# Side-chain changes in a minibinder against a Chitinimonas protein

The binder covers a largely hydrophobic surface of the target, where strands and neighbouring helices present aliphatic and aromatic side chains with charged residues around the edge. The target is a Chitinimonas protein containing a putative pyridoxamine 5'-phosphate oxidase domain, and the 78-residue binder meets it mainly through its first and third helices. All structures and outcomes here are computed, with no experimental confirmation.

Target sequence: MFIAVSQVGRARYHRLAMPTAALLTDDLIAFLQGGRLLTVASCDAFHSPALAPAIGCEVAHDRSSLTVLLARSQAGRLLADVAANGGLTLLCSQAGQSLRLQIKGRDAREVAIGAAERALLARQREALAAELLPLGFATAYGYALCDCPVDELLGLRFTPCEVLRPLAGMPNSHGYRS

Starting binder: GYSEEEIFDEFQEFKRSPDQKEALEKIKKMINELDDKEKLVVSAKLFMLLEYLLSETDDEEKKELYKDLLEFTEEFKN

A model of the two together, with the target as the first chain:
């Protein structure tokens, strides 16, 4: 699952073979910093995937790394997978869209977080809540998506090694408009 | 009652369960025992994960299971 081969198919995704800093272009960073739905995925030694919700993404100033922010209690076995093999995929989408930007790393590890990360989370929470309002979700729902008890916040930092951007796709937001 | 951690652990394992339908029904029961705030948090986050799983699967039986749980989580949207 964390294999950086083109098994997803070149017709559906654009993959660039370039240095890590070049992978995080200005427009991709702007997309990541908006109010986005964030999920992380891992794989164990038997190629069984795990998924966990994430609540923020911090881009290093020099663009050399990403730090994904999530709650420990909501990660399940994903943390054990990451500790064992370093593999992590960040899935990022705009609310109401079915296709996802994928950013992959092979060196993910837990890192300490501080006040800067908490301030970033507050900004991204407000942005997501604002993005969800026109789709019919109350502000409390957006806050719930970003909820994290203070003692549970952790960061997973990784060097992007592959970016998969959809070339085309159809929005599919079943349940968003109910 | 159950904790958020226990529910997310169960969610991670349901795909490997020999009876996935029974495992999803267990998750629903666990969610129903949470307080109102925790129900909203868990429901919203599971909705997001299930939306992803639905977009990635071609298996109609799995789609039915994911849709079942997704519709359940939508009951707590308000």
């Amino acid at each position: 699952m964390f294999i950086a081969v083109s098994q997803v198919g070149r017709a559906r995704y654009h993959r660039l073979a370039m240095p890590t800093a070049a992978l995080l272009t200005d427009d991709l960073i702007a997309f990541l910093q908006g109010g986005r739905l964030l999920t992380v995925a891992s794989c164990d030694a038997f190629h069984s995937p795990a998924l966990a919700p994430a609540i923020g993404c911090e881009v290093a100033h020099d663009r050399s790394s990403l730090t994904v922010l999530l709650a420990r209690s909501q990660a399940g076995r994903l943390l054990a997978d990451v500790a064992a093999n370093g593999g992590l995929t960040l899935l990022c989408s705009q609310a109401g869209q079915s296709l996802r930007l994928q950013i992959k790393g092979r060196d993910a590890r837990e890192v300490a977080i501080g006040a800067a990360e908490r301030a970033l989370l507050a900004r991204q929470r407000e942005a997501l809540a604002a993005e969800l309002l026109p789709l019919g979700f109350a502000t409390a729902y957006g806050y719930a998506l970003c909820d994290c008890p203070v003692d549970e916040l952790l960061g997973l930092r990784f060097t992007p090694c592959e970016v998969l951007r959809p070339l085309a796709g159809m929005p599919n937001s079943h349940g968003y408009r109910s | 009652g159950y904790s958020e951690e226990e529910i997310f652990d169960e969610f991670q394992e349901f795909k490997r369960s020999p009876d996935q339908k029974e495992a999803l029904e267990k998750i629903k029961k666990m969610i129903n025992e949470l307080d109102d705030k925790e129900k909203l948090v868990v429901s919203a986050k599971l909705f997001m994960l299930l939306e992803y799983l639905l977009s990635e699967t071609d298996d109609e039986e799995k789609k039915e299971l994911y849709k079942d749980l997704l519709e359940f989580t939508e009951e707590f949207k308000n």

Each design modifies the parent, meaning the best binder so far, and is compared with it. Changes are always in the binder.

## 1. Position 44

Changing alanine 44 to methionine greatly reduces predicted binding. In helix 3, the alanine sits against target Tyr141 and Leu145. Methionine keeps Leu145 but trades Tyr141 for Phe137, the binder shifts, and its Leu40 leaves target Ala140 and Ala144. The site appears too tight for a long side chain.

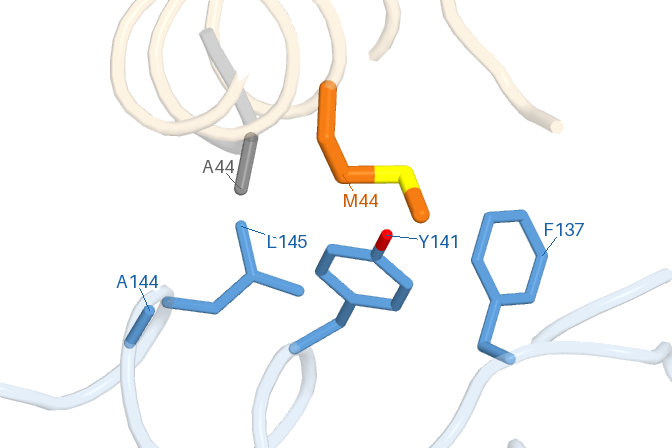
Alanine 44 to methionine near target Phe137, Tyr141 and Leu145, with the old side chain gray, the new one orange and target residues blue. Here and below, any dashes link polar atoms that lie close in one sampled model; only those that persist from model to model count as bonds in the text.

## 2. Positions 45 and 52

With lysine 45 to phenylalanine and tyrosine 52 to arginine, predicted binding is sharply reduced. The parent's Lys45 lies against target Pro53 and Leu145 and hydrogen-bonds to Gln74 and the Asp147 backbone, bonds that phenylalanine cannot make. Its Tyr52 covers target Leu51, Leu91 and Arg100, where another arginine might be repelled. No reliable pose emerges, and either change could be responsible.

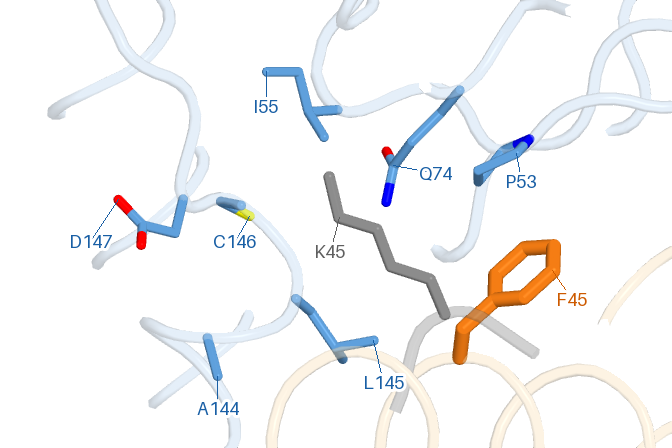
Lysine 45 to phenylalanine near target Pro53, Gln74, Leu145 and Asp147.

## 3. Positions 40 and 49

Leucine 40 to methionine, paired with leucine 49 to lysine, greatly reduces predicted binding. In the parent, Leu40 rests on target Ala140 and Ala144, and Leu49 on target Thr39, Ala52 and Pro53. The new design cannot be placed with confidence. Burying a charge at 49 is a plausible cost, although it is not tested alone.

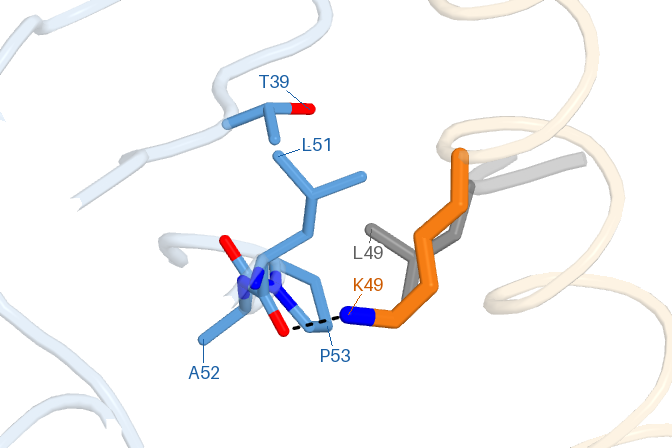
Leucine 49 to lysine near target Thr39, Ala52 and Pro53.

## 4. Position 12

Changing glutamine 12 to asparagine improves predicted binding. Both amides, in helix 1, touch target Ala50 and hydrogen-bond to the Leu51 backbone. Binder Glu4 gains contacts with target Ser73 and Gln74 and moves away from the like-charged Asp147. The shorter side chain may let the helix settle better, though its own contacts do not explain the gain. This design becomes the parent.

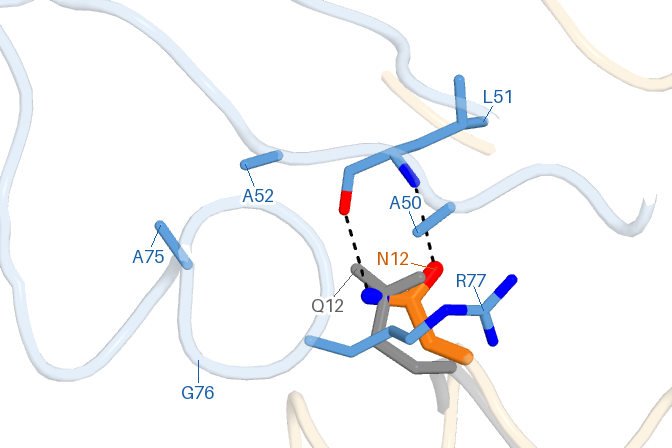
Glutamine 12 to asparagine near target Ala50, Leu51 and Arg77.

## 5. Positions 52 and 55

Predicted binding is essentially unchanged by tyrosine 52 to aspartate with serine 55 to aspartate. Asp52 gives up the ring's packing on target Leu51 and Leu91 for a hydrogen bond to Thr39 and a salt bridge to Arg100. Binder Asp55 loses the serine's hydrogen bond to that arginine. Gains and losses may cancel, and the parent stays.

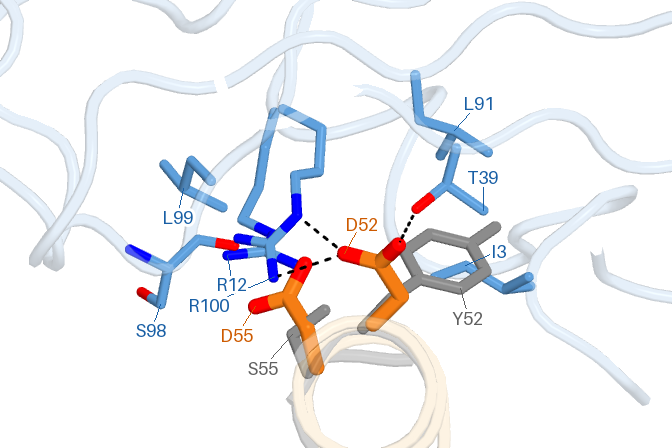
Tyrosine 52 and serine 55, each changed to aspartate, near target Thr39, Leu91 and Arg100.

## 6. Positions 12 and 76

Combining asparagine 12 to arginine with phenylalanine 76 to glutamine leaves predicted binding much reduced. Arg12 bonds to the target backbone at Leu51 and Gln74 but leaves Ala50, and the salt bridge from binder Glu13 to target Arg77 disappears. Either residue at 76, in helix 4, only grazes target Tyr141. A bulky cation near Arg77 is the likelier cause, but losing the phenylalanine could also affect the binder's fold.

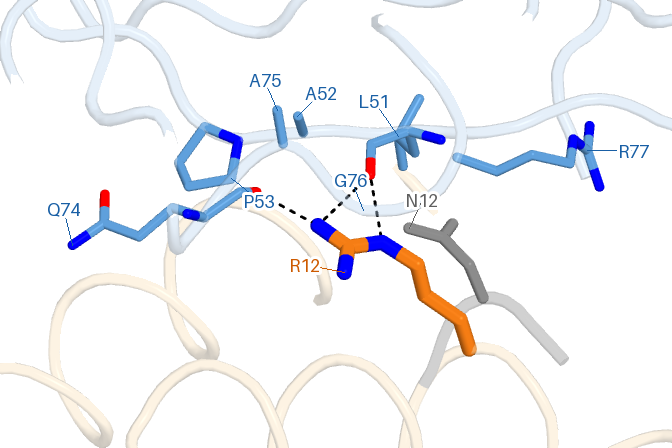
Asparagine 12 to arginine near target Leu51, Gln74 and Arg77.

## 7. Positions 52 and 55

Tyrosine 52 to glutamine with serine 55 to isoleucine leaves predicted binding about the same. Gln52 keeps the contacts with target Leu51 and Leu91 and hydrogen-bonds to Arg100. Binder Ile55 replaces the serine's hydrogen bond with packing against target Ser98 and Arg100. An aromatic ring seems dispensable here, but neither change is kept.

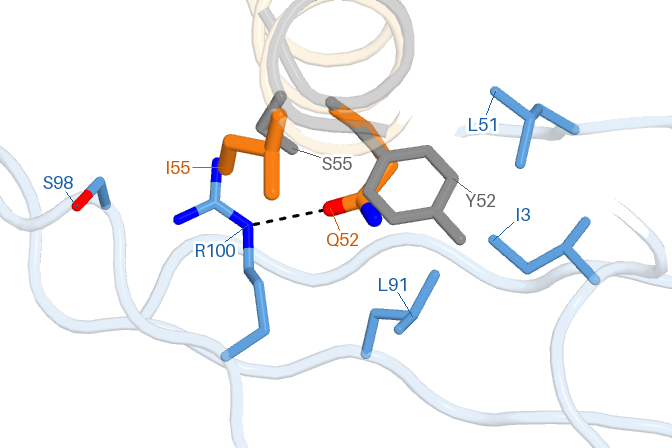
Tyrosine 52 to glutamine and serine 55 to isoleucine near target Leu51, Leu91, Ser98 and Arg100.

## 8. Position 16

After changing arginine 16 to histidine, predicted binding is effectively unchanged. The helix 1 arginine pairs with target Asp44 but also lies near the positive Arg77. Histidine drops both interactions and hydrogen-bonds to target Ser48, apparently an even exchange. The parent is retained.

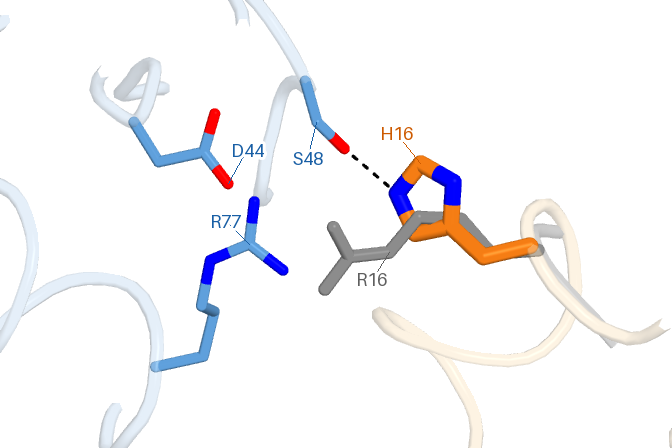
Arginine 16 to histidine near target Asp44, Ser48 and Arg77.

## 9. Positions 15 and 48

Predicted binding is improved by lysine 15 to leucine together with methionine 48 to phenylalanine. Where the lysine only brushed target Pro49, leucine packs against Leu51. Binder Phe48 keeps the methionine's contacts with target Leu37 and Leu145, gives up Leu38 and Pro53, and reaches the rings of Phe137, Tyr141 and Tyr176. Binder Glu51 also gains a salt bridge to target Arg100. Better hydrophobic coverage probably helps, though the credit cannot be divided. Both changes enter the parent.

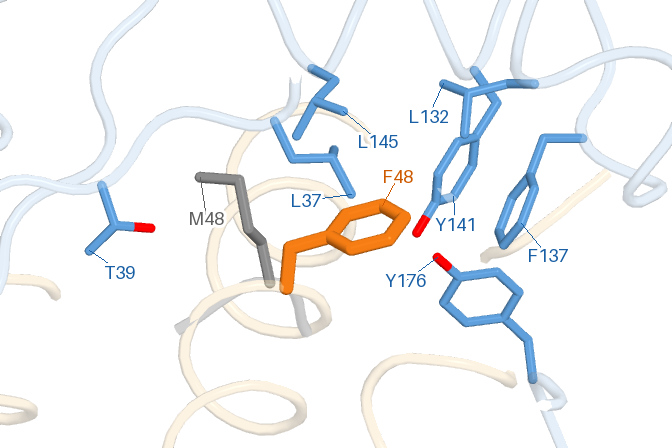
Methionine 48 to phenylalanine near target Leu37, Phe137, Tyr141, Leu145 and Tyr176.

## 10. Positions 47 and 74

Phenylalanine 47 to tryptophan with glutamate 74 to leucine reduces predicted binding. Position 47 keeps target Phe137 but exchanges Tyr176 for Tyr141 and Leu145. Binder Phe48 loses target Phe137 and Tyr141, and the salt bridge from binder Glu51 breaks. Position 74 hardly engages the target in either form. The larger ring may crowd its neighbour, though its effect is not isolated.

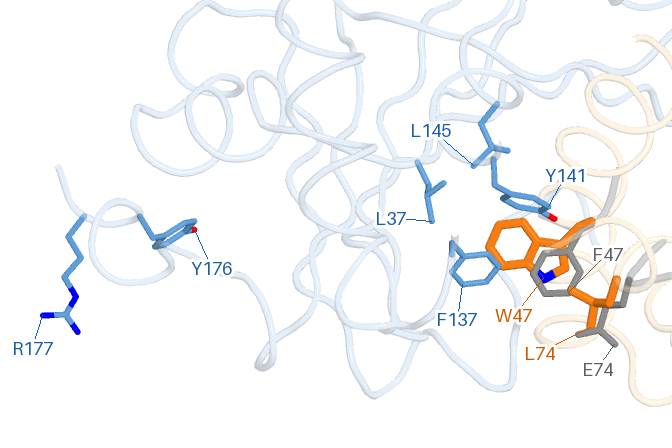
Phenylalanine 47 to tryptophan and glutamate 74 to leucine near target Phe137, Tyr141, Leu145 and Tyr176.

## 11. Positions 4 and 48

With glutamate 4 to asparagine and phenylalanine 48 to tryptophan, predicted binding is practically unchanged. Asn4 loses hydrogen bonds to target Ser73 and Gln74 but removes a negative charge that, in this parent, lies near Asp147 and Glu152. Binder Trp48 retains target Leu37, Phe137 and Leu145, hydrogen-bonds to Tyr141 and loses Tyr176. The pocket seems to accept either ring, and the parent stands.

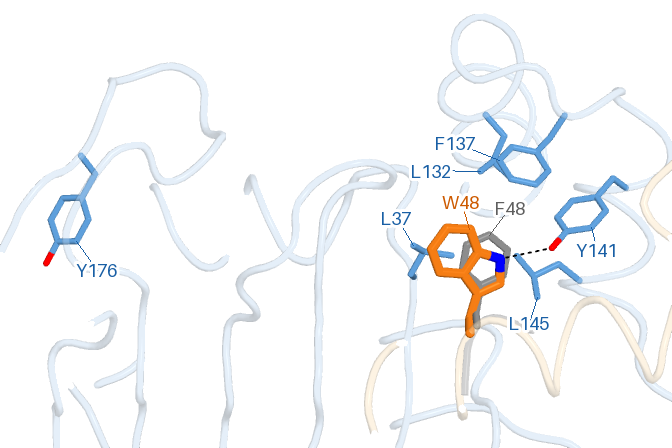
Phenylalanine 48 to tryptophan near target Leu37, Phe137, Tyr141 and Tyr176.

## 12. Position 44

Changing alanine 44 to valine reduces predicted binding. Valine touches the same target residues, Tyr141 and Leu145, but binder Phe48 loses Tyr141, while the binder's C-terminal backbone gains hydrogen bonds to it. As with methionine, extra bulk appears to disturb a close fit.

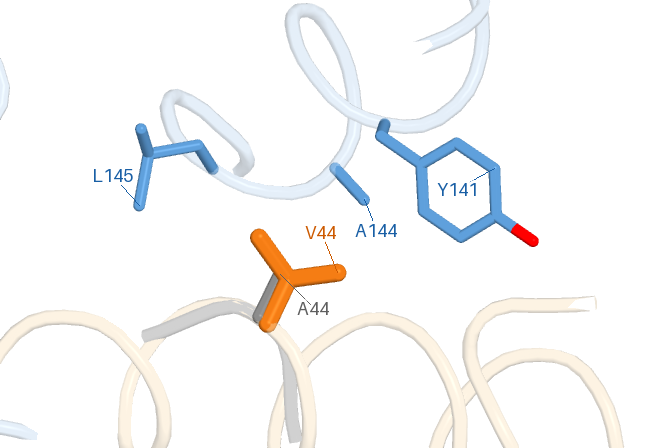
Alanine 44 to valine near target Tyr141, Ala144 and Leu145.

## 13. Positions 49 and 51

Predicted binding is reduced when leucine 49 to alanine accompanies glutamate 51 to methionine. Alanine falls short of target Thr39 and Pro53, which the leucine covered. Methionine finds no stable partner, whereas the glutamate paired with target Arg100 and lay against Tyr176. Either loss could account for the outcome.

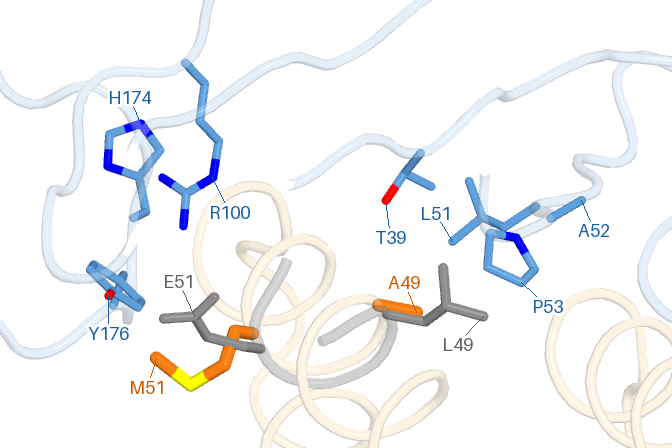
Leucine 49 to alanine and glutamate 51 to methionine near target Thr39, Pro53, Arg100 and Tyr176.

## 14. Position 41

Valine 41 to arginine leaves predicted binding largely unchanged. The helix 3 valine rests on target Ala144 and Asp147. Arginine leaves Ala144, reaches Pro149 and forms a salt bridge with Asp147, while binder Phe48 loses target Tyr141. The new ion pair may only offset the lost packing, and valine is retained.

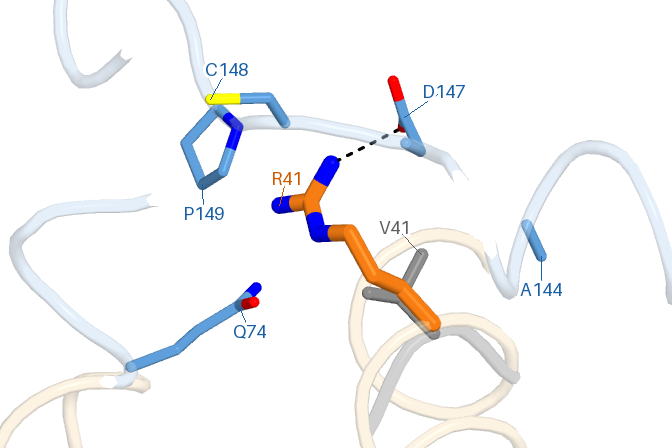
Valine 41 to arginine near target Ala144, Asp147 and Pro149.

## 15. Positions 5 and 44

Glutamate 5 to aspartate with alanine 44 to glutamate severely reduces predicted binding. The binder adopts a different pose: position 5 leaves target Ser73, and position 44 moves from target Tyr141 and Leu145 to Gln97. A larger, charged residue probably cannot fit the original site, consistent with the other changes at 44, although Asp5 may contribute.

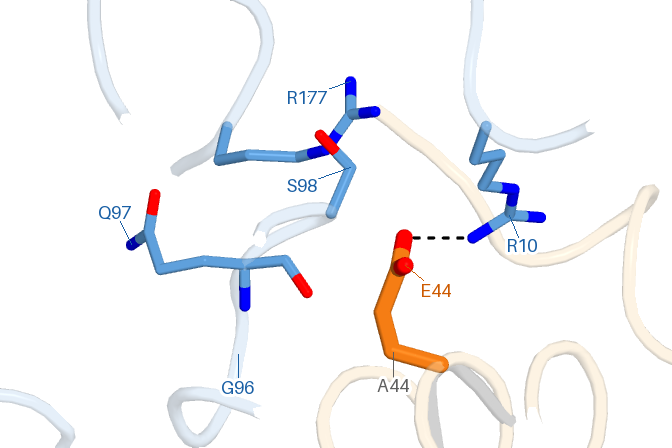
Alanine 44 to glutamate near target Gly96, Gln97 and Ser98, with the old binder laid onto the new pose.

## 16. Positions 5 and 45

For glutamate 5 to glutamine with lysine 45 to alanine, predicted binding is greatly reduced. Gln5 stays against target Ser73 and adds a backbone hydrogen bond. Binder Ala45 keeps only target Pro53, losing Leu145 and the hydrogen bonds to Gln74 and the Asp147 backbone. Removing the lysine is the likelier cause, as design 2 also suggests, though neither design isolates it.

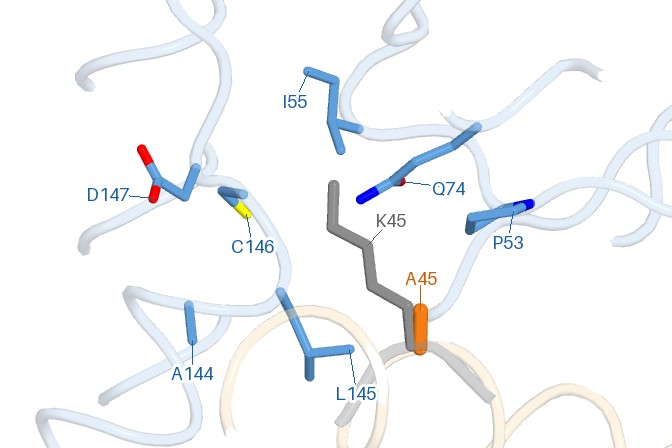
Lysine 45 to alanine near target Pro53, Gln74, Leu145 and Asp147.

## 17. Position 13

Changing glutamate 13 to glutamine leaves predicted binding about where it was. The helix 1 salt bridge to target Arg77 disappears, and the amide makes no lasting contact. That ion pair appears to contribute little, and the parent is kept.

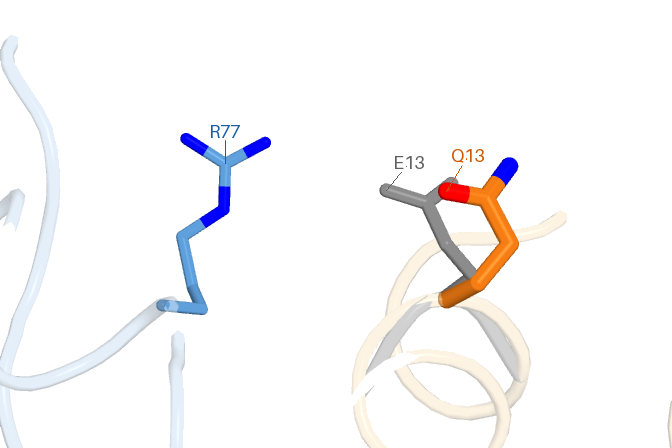
Glutamate 13 to glutamine near target Arg77.

## 18. Position 12

Asparagine 12 to lysine greatly reduces predicted binding. Lysine keeps the hydrogen bond to the target's Leu51 backbone, adds one to the Gln74 backbone and trades packing on Ala50 and Arg77 for Ala52. Given the similar outcome with arginine, a long, positive side chain seems ill suited to this site beside target Arg77, despite the extra bond.

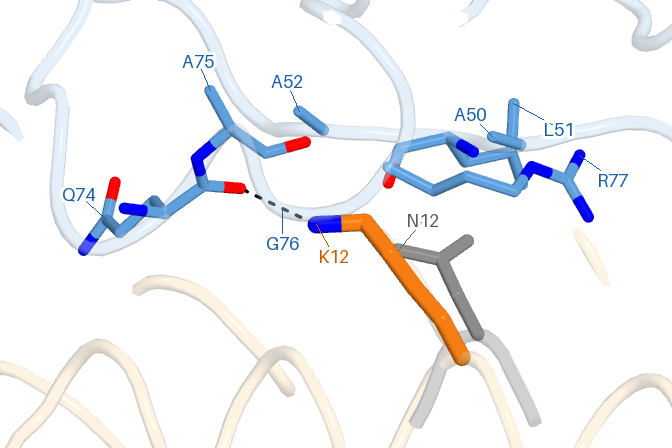
Asparagine 12 to lysine near target Ala50, Leu51, Gln74 and Arg77.

## The resulting binder and the target's preferences

Design 9 is the best overall. It carries glutamine 12 to asparagine, lysine 15 to leucine and methionine 48 to phenylalanine. Its interface is modelled with confidence, and its predicted binding is greatly improved over the start.

Final binder: GYSEEEIFDEFNEFLRSPDQKEALEKIKKMINELDDKEKLVVSAKLFFLLEYLLSETDDEEKKELYKDLLEFTEEFKN

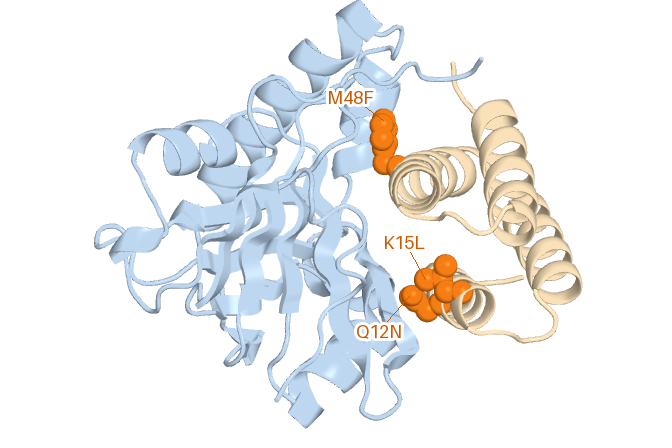
The final complex, with the target pale blue, the binder pale orange and side chains that differ from the start as orange spheres.

The predictions favor a closely fitted hydrophobic face on binder helix 3: alanine at 44 against target Tyr141 and Leu145, an aromatic residue at 48 among the target's rings, phenylalanine at 47, and leucine at 49 over target Thr39 and Pro53. They also support lysine at 45 for target Gln74 and the Asp147 backbone, and glutamate at 51 for target Arg100. On helix 1, they favor a short, neutral amide at 12 and leucine at 15, both beside target Leu51. The evidence for positions 15, 45, 47, 48, 49 and 51 comes from paired changes and is less certain.

Binder positions 4, 13, 16, 41, 52 and 55 tolerate some substitutions, and new salt bridges at 41 and 52 bring no net predicted gain. The predictions weigh against added bulk at 44, a long cation at 12 and, more tentatively, a larger ring at 47 or removal of Lys45 or Leu49.